The target was a GCN5-related N-acetyltransferase from Terriglobia. The site comprised its N-terminal strand and an adjacent helix, which offered hydrophobic side chains among charged ones. The binder was a 126-residue nanobody, numbered here sequentially rather than by an antibody scheme.

Target sequence: MTETRIRPATSADIATVVRHRQQMFADMGRGTRADLDAMGTTTTTYLRDAMPAGRYQGWLAETAEGRVVAGVGIAIVAWPGSPDDLAPRRGWVINVYTEAEYRRRGIAKRLMEMLVEWCRANGFGSVALHASPLGRALYEGIGFKPTNEMRLKL

Starting nanobody: QVQLQESGGGLVQAGGSLRLSCAASGNTFNILIYGWYRQAPGKERELVASIFLSGSANYADSVKGRFTISRDNAKNTVYLQMNSLKPEDTAVYYCAASTSVGLRGGVFKEPDADYWGQGTQVTVSS

Here is the predicted structure of the unmutated complex.
């Protein structure tokens, strides 16, 4: 029976979170190696500023031996609110990744459930993400629903 | 660091009620679970109740139906409402908090607590 521990990510985990983000995009077939390296640099810079500022919150699952095998995070922005959600913040889930040999054990689901509960407890009225095809069933099972968001490539 | 401060303990007659409070301060953003533990003289400390961020709660069998744990995340405070008190509920009650949670076979498990309060005495007289 797999035993792991879910804990907060700290600045000491930045390299791990960056690798999770790179591998997540690689697994989706998005970006060249050069693109992913460049994104690794921008992600590192972002996390160094955002984590201590409270604009990024993350959690990692690790084995009893201390090996990190999965993670999740949320990018947090100040927001003016809306009539149906006056909360002064919005969050986007990013860096959802589980090492291949630890998949299909419920780890990603529990990390997402933890993140959702953390958001509810910390004054979020909603949380958003961009679902990959592989992740859609998981997110729908937790209760995420599609919206009318539109994107224009510039 | 997190600091936990209990209050609300005291002496009460059997069948009576008390409400314990625990105020958390410091870096509370990462607290996932609050718990109440108790320790009677000569006995090991035992989990009485725990509560997750959502308000989902677990109780020791000995207190089910009589005790209620709740949390106010805006005030960083957790409560233990103790009704129908019995002499065997006499103990020092401790507030505890954890920033982590165990996961075994896809099921959340109670972790060791990371932070502890100093305790508050509850004495139930017959």
């Amino acid at each position: 029976m797999t035993e792991t521990r879910i804990r907060p990510a700290t600045s000491a985990d930045i390299a791990t979170v960056v690798r999770h983000r790179q591998q997540m995009f690689a697994d989706m077939g998005r970006g060249t190696r050069a693109d992913l390296d460049a994104m690794g640099t921008t992600t590192t810079t972002y996390l160094r500023d955002a984590m201590p500022a409270g604009r990024y919150q993350g959690w990692l699952a690790e084995t009893a031996e201390g090996r990190v095998v999965a993670g999740v995070g949320i990018a947090i922005v100040a927001w003016p609110g809306s009539p149906d959600d006056l909360a002064p913040r919005r969050g986007w889930v990013i860096n959802v990744y589980t090492e291949a040999e630890y998949r299909r054990r419920g780890i990603a689901k529990r990390l997402m459930e933890m993140l959702v509960e953390w958001c509810r407890a910390n004054g979020f009225g909603s949380v958003a993400l961009h679902a990959s095809p592989l992740g859609r069933a998981l997110y729908e099972g937790i209760g995420f629903k599609p919206t009318n968001e539109m994107r224009l490539k510039l | 660091q997190v600091q936990l401060q209990e209050s609300g303990g005291g002496l009460v007659q059997a069948g009576g009620s008390l409400r314990l409070s625990c105020a958390a301060s410091g870096n509370t953003f990462n607290i996932l679970i609050y718990g109440w533990y108790r320790q009677a003289p000569g006995k090991e400390r035992e989990l009485v109740a725990s509560i997750f961020l959502s308000g989902s709660a677990n109780y020791a069998d000995s207190v089910k139906g009589r005790f209620t744990i709740s949390r106010d995340n805006a005030k960083n405070t957790v409560y233990l409402q103790m009704n129908s008190l019995k002499p065997e509920d006499t103990a020092v009650y401790y507030c505890a908090a954890s920033t982590s949670v165990g996961l075994r076979g896809g099921v959340f498990k109670e972790p060791d607590a990371d932070y502890w309060g100093q305790g508050t005495q509850v004495t139930v007289s017959s």

At the start, the binder's CDR3 ran along the target's strand, making backbone hydrogen bonds with Thr2, Thr4 and Ile6, while CDR1 and CDR2 met the helix around Met114, Glu117 and Trp118. Nothing was tested in the laboratory: all structures and effects on binding were computed. Every edit was in the binder, and the starting design was the first running best.

## Variant 1: CDR1 and CDR3

The first variant was Phe29Leu + Ser100Ala + Gly106Ser + Phe108Lys. Phe29 and Gly106 had made backbone hydrogen bonds to the target's Trp118 and Arg110, respectively. Ser100 had lain against Arg5 and Arg7, and Phe108 against Arg110.

The variant was predicted to bind far worse and could not be placed reliably on the target. A lysine near Arg110 might have been repelled, but no edit could be singled out.

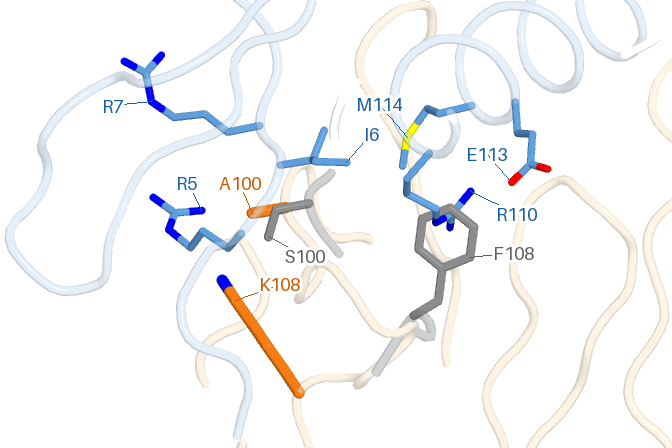
Ser100Ala and Phe108Lys near the target's Arg5, Arg7 and Arg110, with old side chains gray, new ones orange and target residues blue. Dashes in these pictures mark polar contacts in a single prediction; only those that persist from model to model count as bonds in the text.

## Variant 2: Positions 30 and 53

Asn30Phe + Leu53Glu replaced an asparagine that touched the target's Pro8 and hydrogen-bonded to Gln57, and a leucine resting on Glu117, Trp118 and Ala121.

This pair scored far below the running best, with no dependable binding mode. Phenylalanine could not supply a side-chain hydrogen bond, and glutamate would have brought like charge toward Glu117. Either might have mattered.

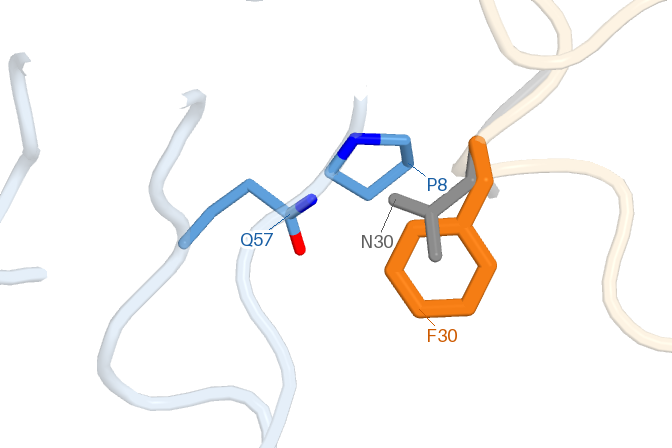
Asn30Phe overlaid on the earlier pose, beside the target's Pro8 and Gln57.

## Variant 3: Positions 100 and 108

Ser100Pro + Phe108Leu altered the residues lying against the target's Arg5 and Arg7, and against Arg110, respectively.

The edits were expected to hurt binding badly, and the complex was left uncertain. Proline may have distorted the backbone next to the strand pairing, while leucine lacked the flat aromatic face that suits arginine.

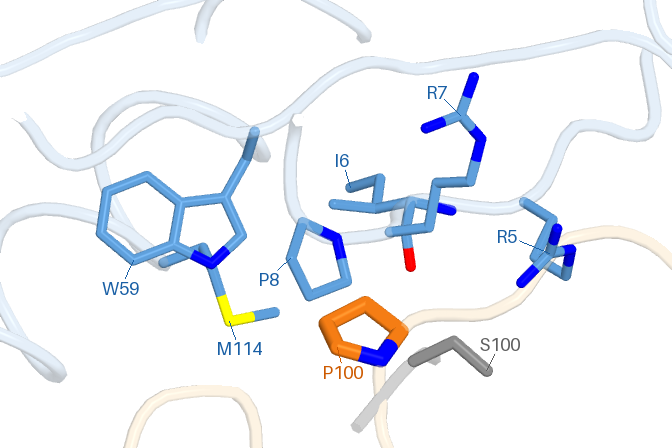
Ser100Pro overlaid on the earlier pose, near the target's Arg5, Ile6 and Arg7.

## Variant 4: All three loops

In Phe29Asp + Leu53Ile + Thr99Ala + Gly102Lys, the old residues had contacted the target's Trp118 (Phe29), the helix around Glu117 (Leu53) and Pro8 (Thr99). Gly102 had only grazed Thr4 and Arg5.

The variant came out far behind in the prediction. Without a trustworthy structure, the cause remained open, although a lysine beside Arg5 was one candidate.

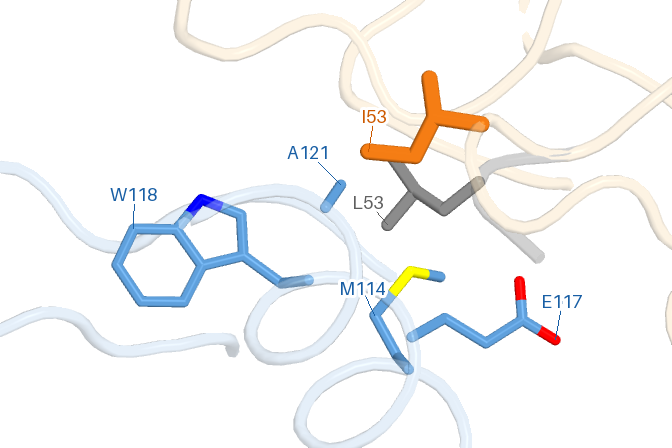
Leu53Ile with the target's Met114, Glu117, Trp118 and Ala121.

## Variant 5: CDR2 and CDR3

Next came Leu53Glu + Leu103Phe + Gly105Ser + Phe108Val. Leu53 had rested on the target's helix and Phe108 on Arg110. Leu103 had touched Ile107 and Arg110, and the backbones of Leu103 and Gly105 had paired with Thr4 and Thr2.

These edits were predicted to impair binding severely, and no convincing pose emerged. Losing a flexible glycine may have strained the loop, but the other edits could equally have been responsible.

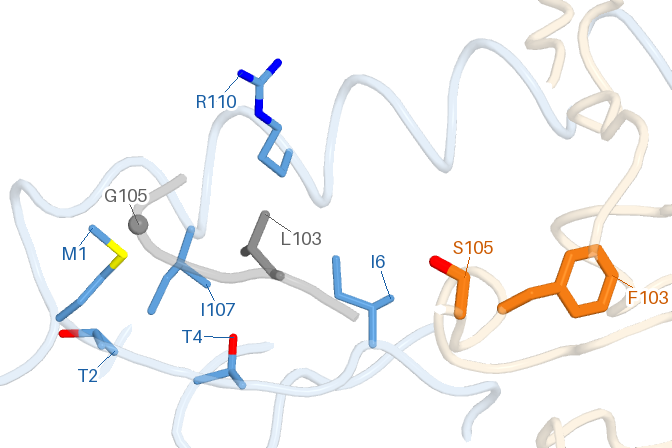
Leu103Phe and Gly105Ser overlaid on the earlier pose, near the target's Thr2, Thr4, Ile107 and Arg110.

## Variant 6: Positions 52, 101, 102 and 106

Phe52Leu + Val101Asp + Gly102Ser + Gly106Phe included two residues with little or no target contact, Phe52 and Gly102. Val101 had paired with and leaned on the target's Ile6, and Gly106 had hydrogen-bonded to Arg110.

The combination scored far below the running best, its placement unresolved. An aspartate against hydrophobic Ile6 was a plausible cost, since burying a charge is unfavorable.

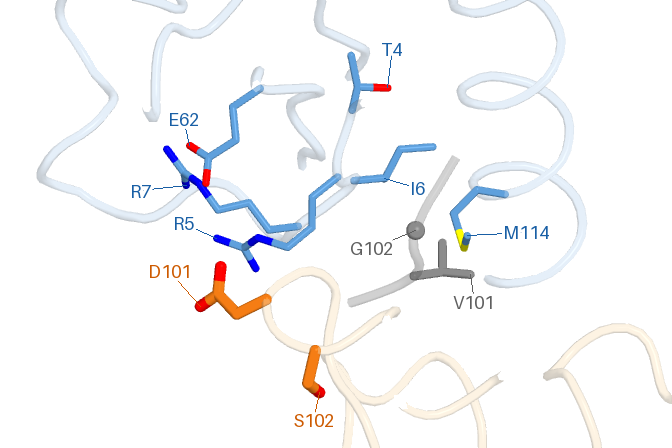
Val101Asp and Gly102Ser overlaid on the earlier pose, along the target's Thr4, Arg5 and Ile6.

## Variant 7: Position 102

Gly102Trp changed the glycine that had just brushed the target's Thr4 and Arg5.

The variant was predicted to bind far better and became the running best. Trp102 lay across Glu3, Thr4 and Arg5, and the binder's Arg104 exchanged its contact with Met1 for a salt bridge to Glu3. Leu53 lost touch with Ala121. The broad indole ring probably helped by covering strand surface that glycine had left bare.

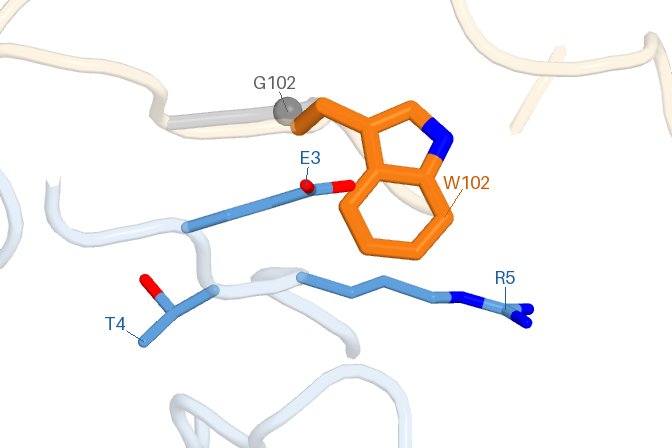
Gly102Trp with the target's Glu3, Thr4 and Arg5.

## Variant 8: Positions 29, 32, 54 and 101

Phe29Gly + Leu32Trp + Ser54Arg + Val101Ile changed residues that had contacted the target's Trp118, Met114, Glu117 and Ile6, respectively.

The edits were expected to hurt greatly, and the model gave no reliable complex. Three of them added bulk at occupied positions, so crowding was a possible cause.

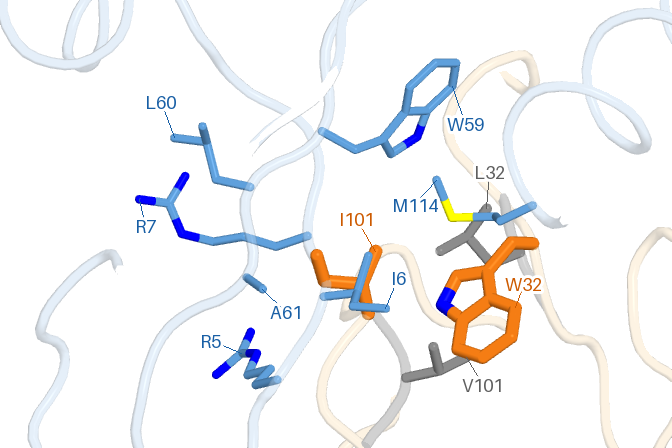
Val101Ile and Leu32Trp overlaid on the earlier pose, near the target's Ile6, Trp59 and Met114.

## Variant 9: Positions 29 and 106

Phe29Ser + Gly106Arg replaced two residues that had made backbone hydrogen bonds, to the target's Trp118 and Arg110.

The pair came out ahead in the prediction and was carried forward. Both bonds survived, and the binder's Arg106 added a contact with the target's Gly106. That extra packing may have helped, though neither edit was tried alone. Position 29 apparently did not need an aromatic ring.

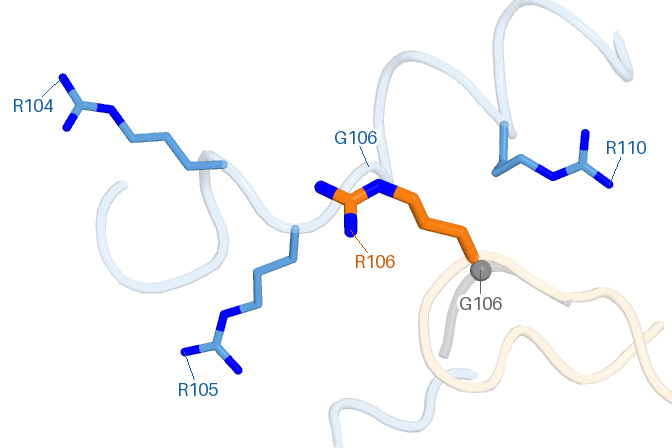
Gly106Arg near the target's Arg104, Arg105, Gly106 and Arg110.

## Variant 10: Position 111

Pro111Lys altered a CDR3 proline that had no consistent contact with the target.

This single edit was predicted to impair binding sharply. Lys111 made no lasting contact either, yet the hydrogen bonds from Gly105 to the target's Thr2 and from Arg106 to Arg110 disappeared, and Leu103 shifted its packing from Ile6 to Thr4. The rigid proline had probably held the loop in shape from a distance.

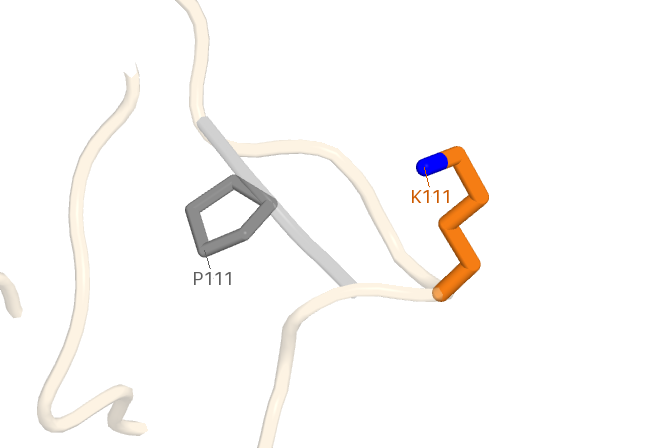
Pro111Lys, with the old binder overlaid on the new pose and no target residue near enough to draw.

## Variant 11: Position 108

Phe108Trp enlarged the ring that had rested on the target's Arg110.

The variant scored about level with the running best and was not kept. Trp108 reached Ile6 and Met114 as well as Arg110, and Trp102 picked up Ala64. There seemed to be room for the larger ring, but the added contacts brought no clear predicted gain.

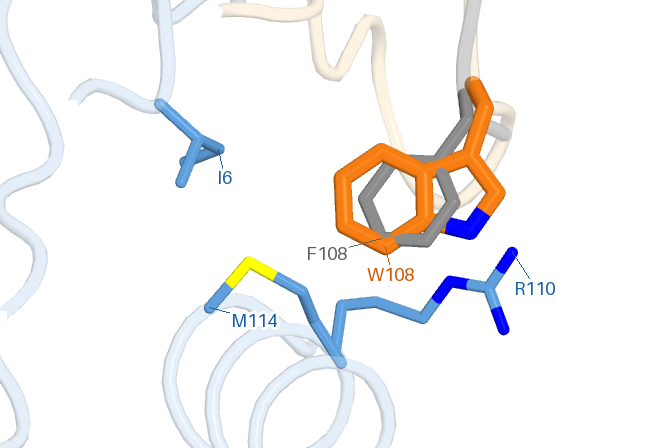
Phe108Trp among the target's Ile6, Arg110 and Met114.

## Variant 12: Position 100

Ser100Ala removed the hydroxyl of a serine that, in the running best, hydrogen-bonded to the target's Arg5 and lay against Arg5 and Arg7.

The variant was predicted to bind far worse. Ala100 touched only Arg7. The binder's Asp112 formed a salt bridge with Arg5, and Trp102 reached Ala64, but in this background these apparently did not make up for the lost hydrogen bond.

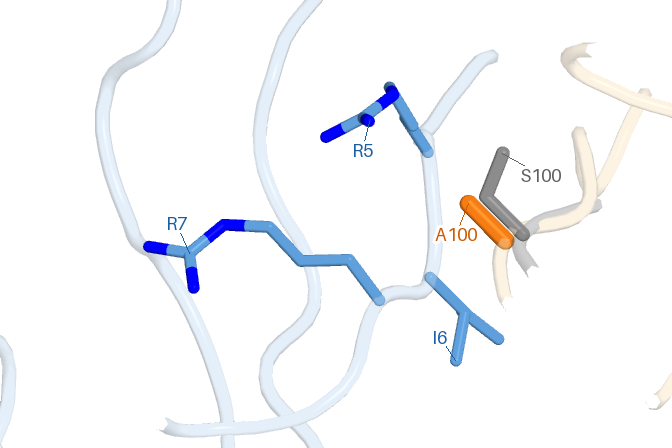
Ser100Ala beside the target's Arg5, Ile6 and Arg7.

## Variant 13: Positions 54, 100, 108 and 110

Ser54Asn + Ser100Ala + Phe108Trp + Glu110Met combined two earlier edits with two new ones. Ser54 had touched the target's Glu117, Ser100 Arg5 and Arg7, and Phe108 Arg110. The binder's Glu110 had no regular partner on the target.

Together they were predicted to improve binding, and the variant became the running best. Asn54 stayed on Glu117, Ala100 kept only Arg7, Trp108 spanned Ile6, Arg110 and Met114, and Met110 remained out of contact. Ser29 gained a backbone hydrogen bond to Asn122 and Trp102 reached Ala64, while Asn30 lost Pro8 and Gln57, and Leu103 lost Ile6.

The contacts did not clearly explain the gain. Ser100Ala alone had been costly and Phe108Trp neutral, so the effect of an edit seemed to depend on its companions.

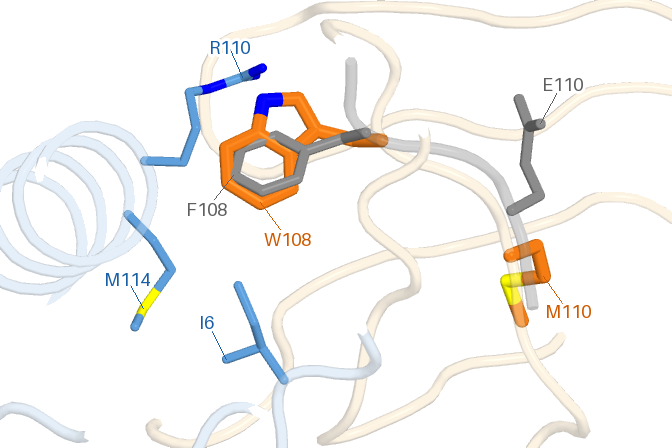
Phe108Trp and Glu110Met, shown with the target's Ile6, Arg110 and Met114.

## Variant 14: Position 103

Leu103Glu changed a leucine that paired through its backbone with the target's Thr4 and leaned on Arg110.

Predicted binding was essentially unchanged, and the running best stood. Glu103 kept both contacts and added a salt bridge to Arg110. The ion pair may only have repaid the cost of stripping water from the charges.

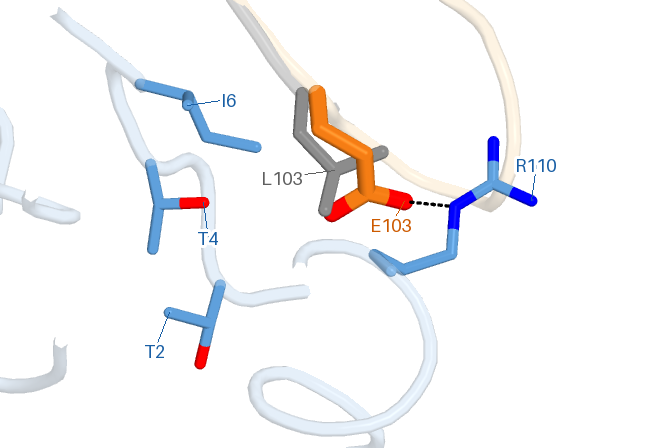
Leu103Glu with the target's Thr4, Ile6 and Arg110.

## Variant 15: Positions 29, 53, 100 and 103

In Ser29Asp + Leu53Met + Ala100Val + Leu103Ile, the old residues had contacted the target's Trp118 and Asn122 (Ser29), Glu117 and Trp118 (Leu53), Arg7 (Ala100), and Thr4 and Arg110 (Leu103).

The variant came out behind in the prediction and was dropped. Met53 kept the leucine's contacts, Val100 added Arg5, Ile103 added Ile6, and Asn30 hydrogen-bonded to Trp118. However, Asp29 lost the bond to Asn122 and Trp108 lost Ile6. Those losses may have outweighed the gains, but no single edit could be blamed.

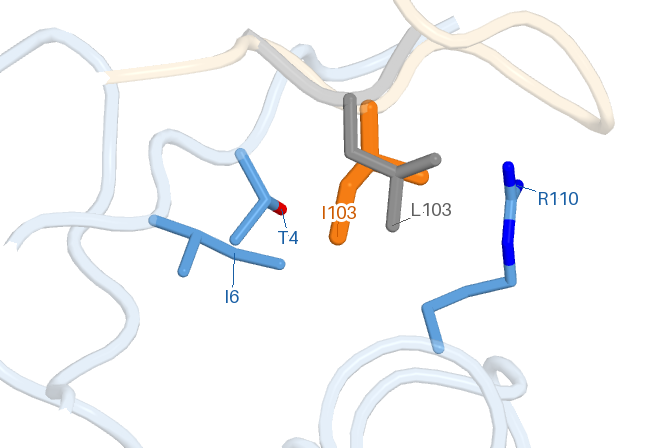
Leu103Ile with the target's Thr4, Ile6 and Arg110.

## The resulting design

Variant 13 was the best overall, carrying Phe29Ser + Ser54Asn + Ser100Ala + Gly102Trp + Gly106Arg + Phe108Trp + Glu110Met. It was predicted to bind far better than the start, and its interface was modelled with confidence.

Final nanobody: QVQLQESGGGLVQAGGSLRLSCAASGNTSNILIYGWYRQAPGKERELVASIFLNGSANYADSVKGRFTISRDNAKNTVYLQMNSLKPEDTAVYYCAASTAVWLRGRVWKMPDADYWGQGTQVTVSS

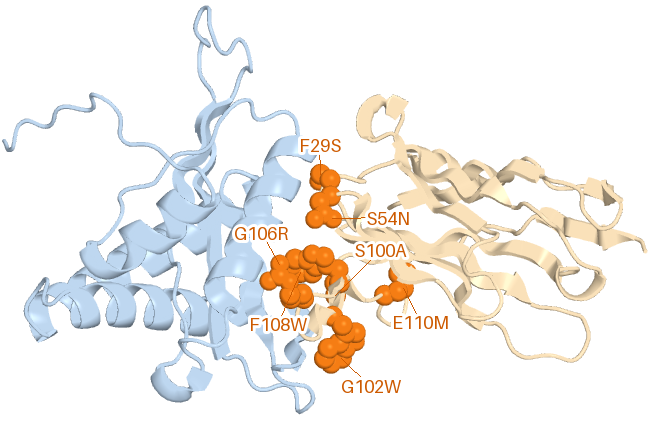
The whole final complex, with the target pale blue, the binder pale orange and side chains that differ from the start as orange spheres.

The predictions favored a CDR3 paired with the target's strand through the backbones of binder residues 101 and 103, with tryptophan at 102 covering Glu3 to Arg5 and Arg104 beside Glu3. Near the target's Arg110, they accepted phenylalanine or tryptophan at 108 and leucine or glutamate at 103. Along the helix, the favored design placed hydrophobic Leu32, Phe52 and Leu53 against Met114 or Trp118, and Asn54 against Glu117. Positions 29 and 106 hydrogen-bonded through their backbones and accommodated serine and arginine.

The predictions argued most clearly against replacing Pro111 with lysine, and against Ser100Ala on its own. Acidic residues at 53 or 101 and nonaromatic ones at 108 were also suspect, although they appeared only in combination with other edits.